# Antibody substitutions at the surface of a heavy-metal resistance protein

The target was a bacterial heavy-metal resistance protein.

Target sequence: MRLVLLIGALALSATTTLAAQPTAGPPGRPQPPDPLGESFFPPELIMSHQAELALQETQRATIMTELQQAQAKFVELQWRMSAEAERLAKLLQPTTVNEAQALEQIDRTLAVEREIKRAQVALLIRIKNVLTTQQQAKLAALRRGG

Starting antibody Fv, numbered sequentially along each chain: VH: EVQLVESGGGLVKPGGSLKLSCTASGFTVSDYSMSWVRQTPEKRLEWVAFILKEEDYTYYPDTVKGRFTISRDNAENTLYLQMSSLKSEDTAIYYCARDDKGVMAYWGLGTTLTVSS VL: DIQMTQSPSSLSASLGGRVTITCKASQDIRYLLAWYQHKPGKGPRLLIHYTELLQPGIPSRFSGSGSGRDYSFSISNLEPEDVATYYCLQNKNGFSFGAGTKLELK

Every structure and binding outcome here was predicted by a computer model, and none was measured.

## CDR-H2 and the charged contacts

The first mutant combined heavy-chain Y57->Q with light-chain E52->Q and was expected to reduce affinity relative to the starting design. Y57, in CDR-H2, had rested against target W79, S82, A83 and E86. E52, in CDR-L2, had formed a salt bridge with target R60 and leaned on M64. Glutamine offered neither a broad ring nor a negative charge, so either loss could have mattered. The mutant could not be placed reliably on the target, and the starting design remained the running best.

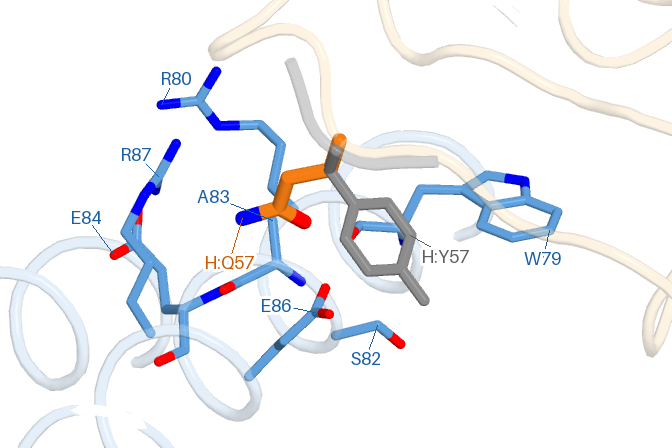
Heavy-chain Y57->Q is overlaid on the earlier pose near target W79, S82, A83 and E86, with the old side chain gray, the new one orange and target residues blue. These views use one predicted model apiece and draw its polar contacts as dashes; the description keeps to bonds found in a majority of the models.

Light-chain R30->N, in CDR-L1, was also predicted to reduce affinity and was dropped. The arginine had made a salt bridge with target E44, which a shorter, neutral asparagine could not reproduce. That was a plausible cost, although the position of the new side chain was uncertain.

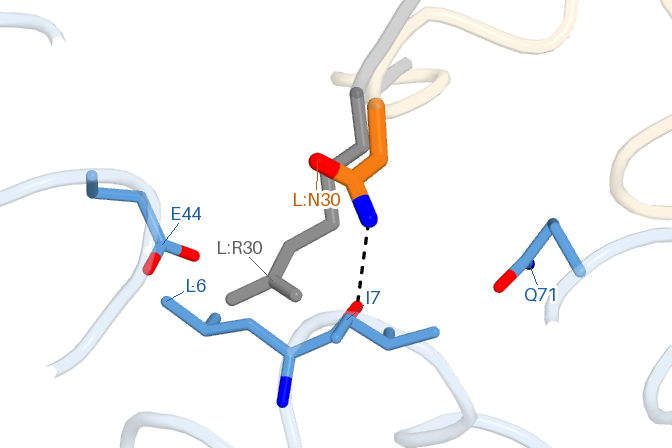
Light-chain R30->N is shown with target L6, I7, E44 and Q71.

Heavy-chain Y59->R left expected affinity about the same and was not adopted. Both side chains at this CDR-H2 position lay against target W79. Arginine has a long hydrocarbon stem and a flat charged tip, both suited to the face of a tryptophan, which may be why it could stand in for tyrosine.

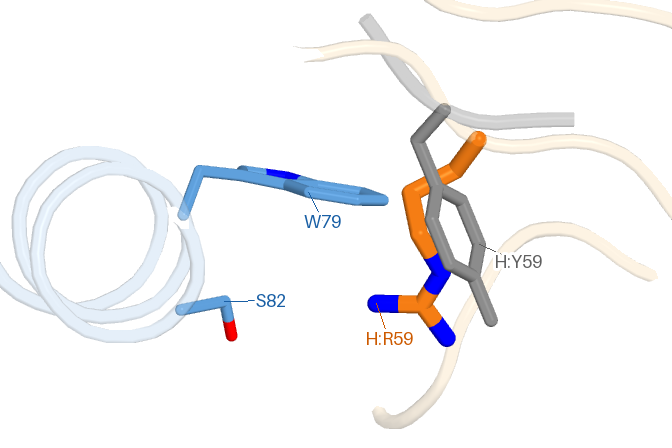
Heavy-chain Y59->R appears beside target W79 and S82.

With heavy-chain Y57->L, predicted affinity fell, so the tyrosine stayed. Leucine is hydrophobic, but its branched side chain probably could not cover the stretch from target W79 to E86 as the flat ring had. There was no dependable structure to confirm this.

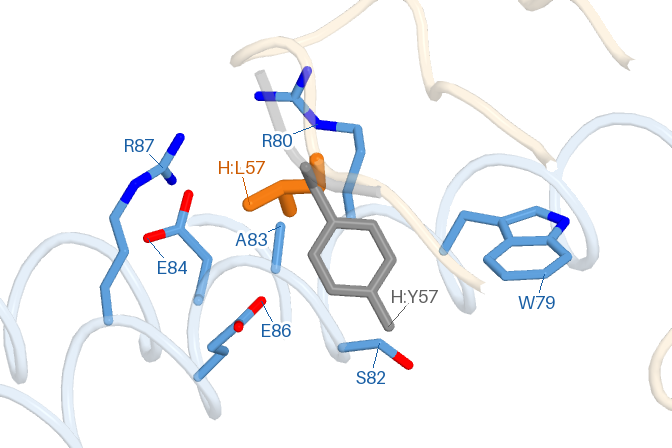
Heavy-chain Y57->L is overlaid on the earlier pose among target W79, S82, A83 and E86.

Heavy-chain E55->H, also in CDR-H2, was expected to reduce affinity and was set aside. The glutamate had formed salt bridges with target R80 and R87 while sitting near the like charge of E84. A mostly neutral histidine would ease that repulsion but give up the bridges. Its contacts could not be established, though the result suggested that the attraction mattered more.

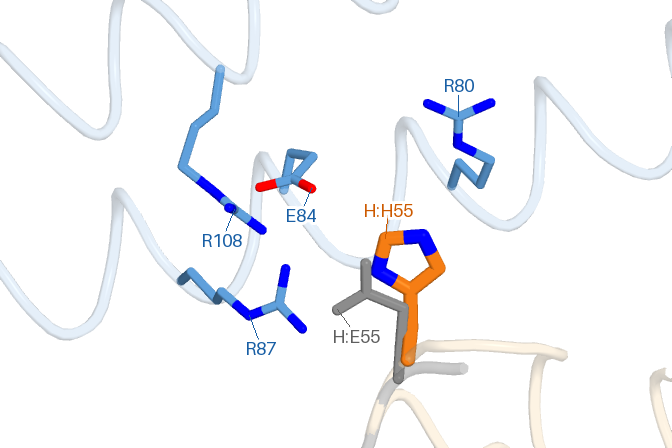
Heavy-chain E55->H is drawn with target R80, E84, R87 and R108.

## The interface tyrosines and the light-chain loops

Pairing heavy-chain Y57->L with light-chain Y50->S lowered predicted affinity, and neither was kept. Y50, in CDR-L2, had spread across target M64, L67, Q68 and Q71, far more surface than serine could cover. However, the bound arrangement was uncertain and Y57->L had already been unfavorable alone, so the serine's share of the loss was unknown.

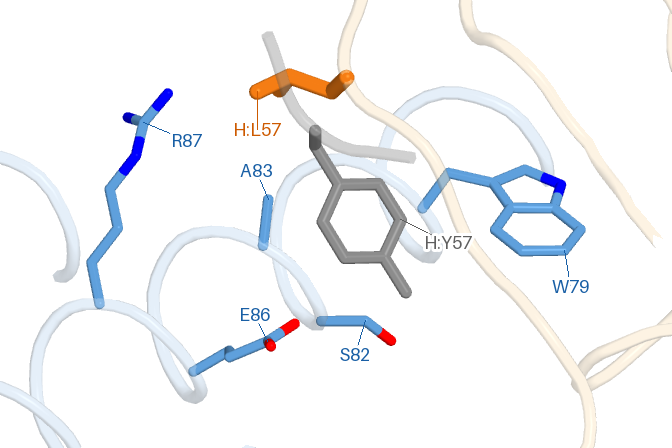
Heavy-chain Y57->L is shown near target W79, S82, A83, E86 and R87.

Heavy-chain Y57->N together with light-chain N91->F made little difference to expected affinity, and the running best stood. The first substitution removed the ring beside target W79 and A83. The second added a ring in CDR-L3, where asparagine had only grazed target V75. A gain might have offset a loss, but the model gave no trustworthy contacts with which to check that idea.

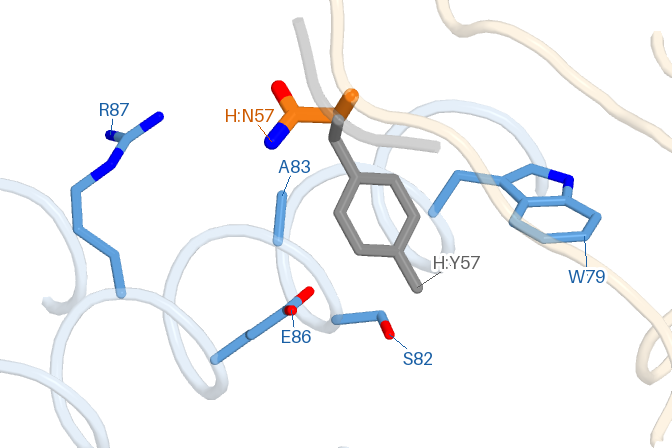
Heavy-chain Y57->N appears with target W79, S82, A83, E86 and R87.

Light-chain Y50->H was predicted to reduce affinity and was discarded. Histidine kept a ring at this position, but a smaller and more polar one, likely a poorer partner for the hydrophobic side chains of target M64 and L67. Where it would settle remained unclear.

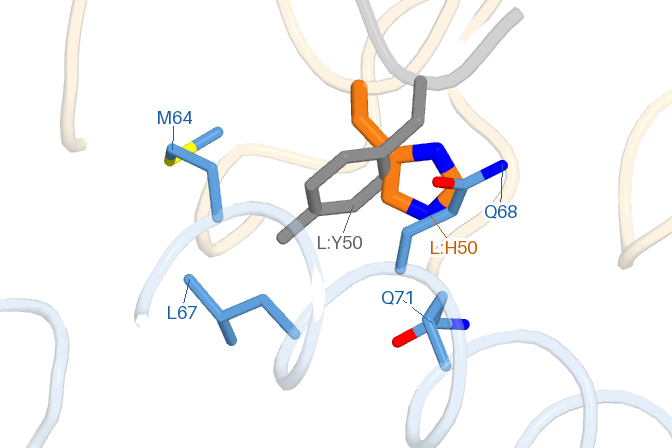
Light-chain Y50->H is shown with target M64, L67, Q68 and Q71.

Light-chain R30->N combined with light-chain G94->A was expected to enhance affinity, and this mutant became the running best. N30 gave up the salt bridge to target E44 and only brushed L5 and Q71. In CDR-L3, the methyl group of A94 settled against target W79, which glycine had scarcely reached. Light-chain H49, in the framework, also gained a hydrogen bond to target Q68.

Because R30->N alone had been unfavorable, the improvement pointed to G94->A, at least in this pairing. Alanine may have helped by filling a small gap or by stiffening the loop. Both substitutions were carried forward.

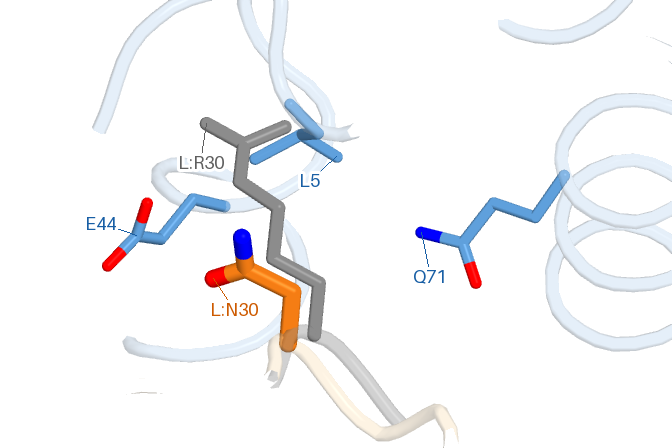
Light-chain R30->N is drawn with target L5, E44 and Q71.

Light-chain L53->F, in CDR-L2, raised predicted affinity further and joined the running best. Leucine had rested only on target Q68, whereas phenylalanine also reached M64 and T65. Light-chain Y31 came into contact with target M64 as well. The larger ring probably helped bury the methionine, whose flexible, sulfur-containing side chain pairs well with aromatic residues.

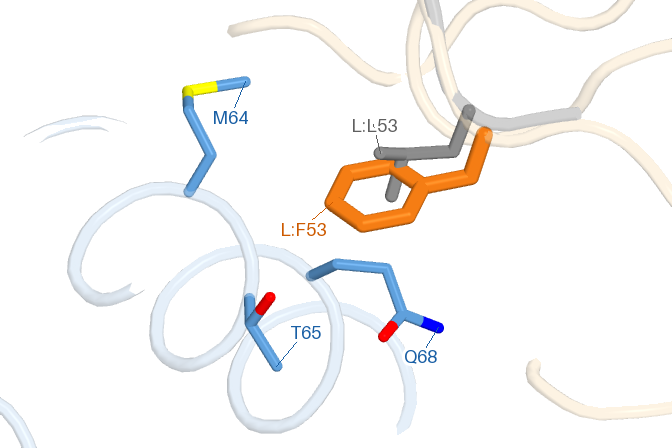
Light-chain L53->F appears beside target M64, T65 and Q68.

## CDR-H3 and the loops along the target helix

Heavy-chain G102->A was expected to enhance affinity and was kept. This CDR-H3 glycine had made only glancing contact with target V75, while alanine fitted against both A72 and V75. These small hydrophobic residues lie about one helical turn apart, and a methyl group seemed a good match for the shallow surface between them.

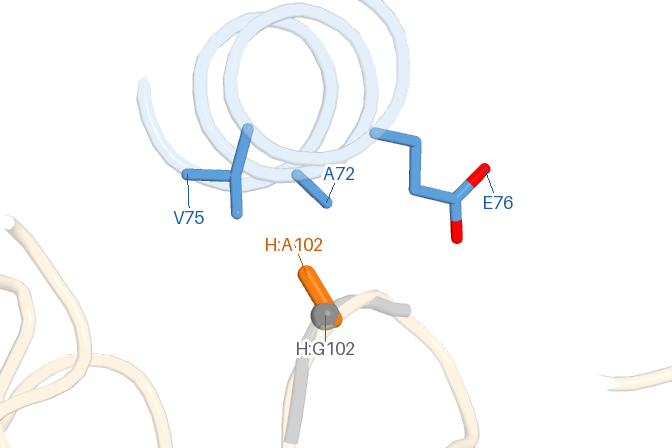
Heavy-chain G102->A is shown with target A72, V75 and E76.

The reversion light-chain F53->L reduced predicted affinity, so phenylalanine stayed. Leucine again reached only target Q68, and light-chain Y31 lost its contact with target M64. This mirrored the earlier gain and supported the inference that covering M64 and T65 was useful.

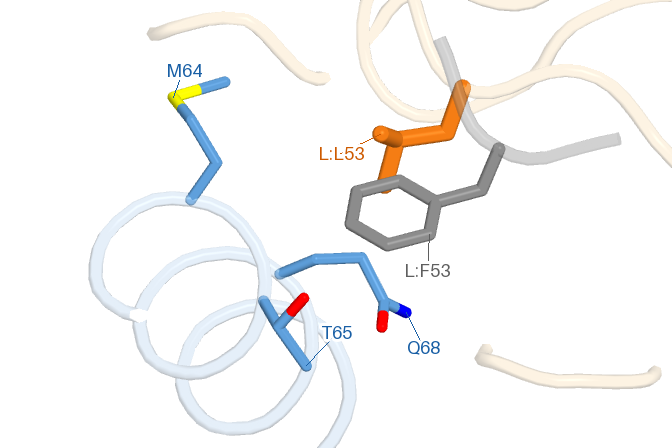
Light-chain F53->L is drawn beside target M64, T65 and Q68.

Heavy-chain F50->W with light-chain L32->F was expected to reduce affinity sharply, and the pair was rejected. In CDR-H2, W50 lay against target W79 as phenylalanine had. In CDR-L1, F32 met target Q71 and V75, where the leucine of the running best had met V75. Heavy-chain K53 also gained contact with target E76. These contacts did not explain so large a loss. The bulkier rings may have strained a close fit, but neither could be blamed individually.

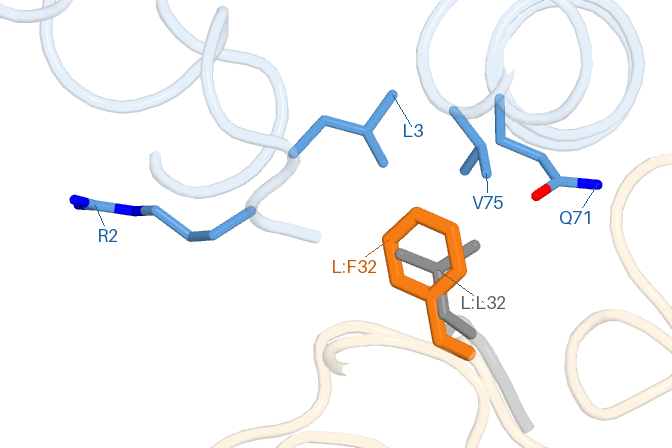
Light-chain L32->F is shown with target R2, L3, Q71 and V75.

After heavy-chain K101->D, expected affinity was essentially unchanged, and the lysine was retained. It had only skimmed target Q68 and A72. Aspartate did the same while also brushing E76, and elsewhere heavy-chain E55 gained a salt bridge to target R80. Tolerance of a full charge reversal suggested that this CDR-H3 side chain contributed little to the interface.

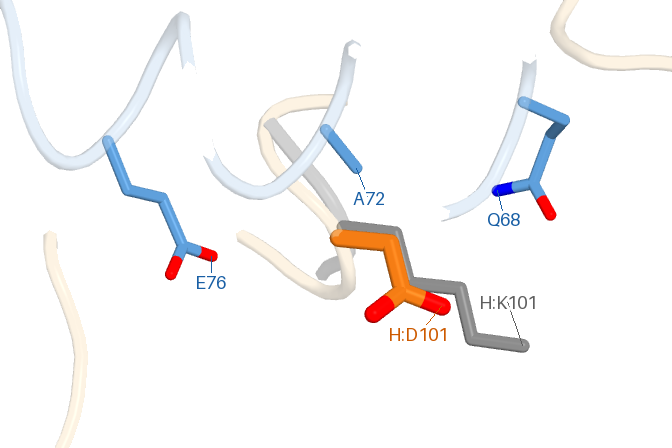
Heavy-chain K101->D appears with target Q68, A72 and E76.

Light-chain N91->Y was predicted to enhance affinity and entered the running best. Tyrosine, like asparagine before it, made only faint contact with target V75, so the contacts did not account for the gain. The ring may instead have supported CDR-L3 from within the antibody.

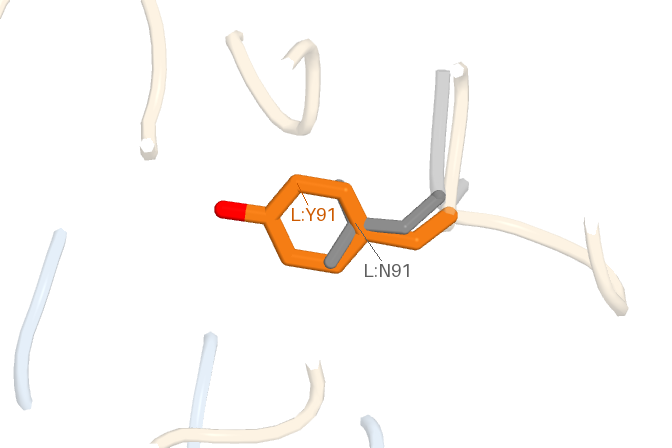
Light-chain N91->Y is shown with no target residue close enough to be drawn.

## The whole interface

The best design overall carried heavy-chain G102->A and light-chain R30->N, L53->F, N91->Y and G94->A. Together they were expected to enhance affinity greatly over the start, and the interface was modelled with confidence.

Final antibody Fv: VH: EVQLVESGGGLVKPGGSLKLSCTASGFTVSDYSMSWVRQTPEKRLEWVAFILKEEDYTYYPDTVKGRFTISRDNAENTLYLQMSSLKSEDTAIYYCARDDKAVMAYWGLGTTLTVSS VL: DIQMTQSPSSLSASLGGRVTITCKASQDINYLLAWYQHKPGKGPRLLIHYTEFLQPGIPSRFSGSGSGRDYSFSISNLEPEDVATYYCLQYKNAFSFGAGTKLELK

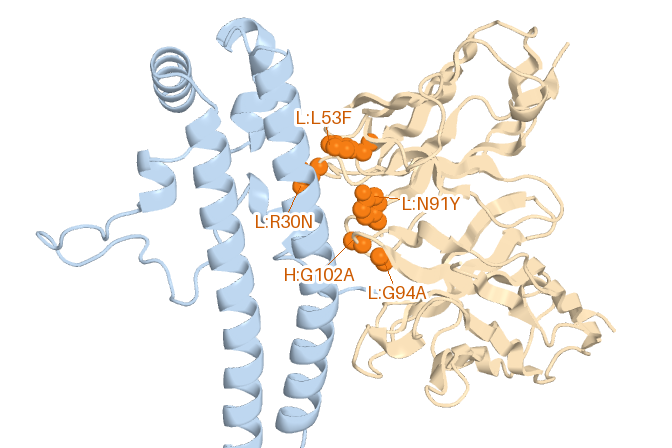
The final complex is shown with the target pale blue, the antibody pale orange and the side chains that differ from the start as orange spheres.

The predictions favored aromatic cover over two patches of the target's helical surface. Light-chain Y31, Y50 and F53 covered the region from target M64 to Q71, where smaller replacements at positions 50 and 53 were unfavorable. Heavy-chain W47, F50 and Y59 and light-chain F95 gathered around target W79, with heavy-chain Y57 nearby on A83. Heavy-chain position 59 accepted arginine, while position 57 preferred tyrosine to leucine.

Small additions suited the two glycines that were tested. Alanine at heavy-chain 102 met target A72 and V75, and alanine was also favored at light-chain 94, although its contact with W79 was not prominent in the final model. Tyrosine was preferred at light-chain 91 for reasons that remained unclear.

Complementary charges completed the modelled interface, with heavy-chain K53 facing target E76, heavy-chain E55 facing R80 and R108, and light-chain E52 facing R60. Of these, only E55 was tested alone, and the result favored keeping it acidic. The predictions argued against neutralizing that position, shrinking the rings over target M64, or enlarging heavy-chain F50 and light-chain L32 together.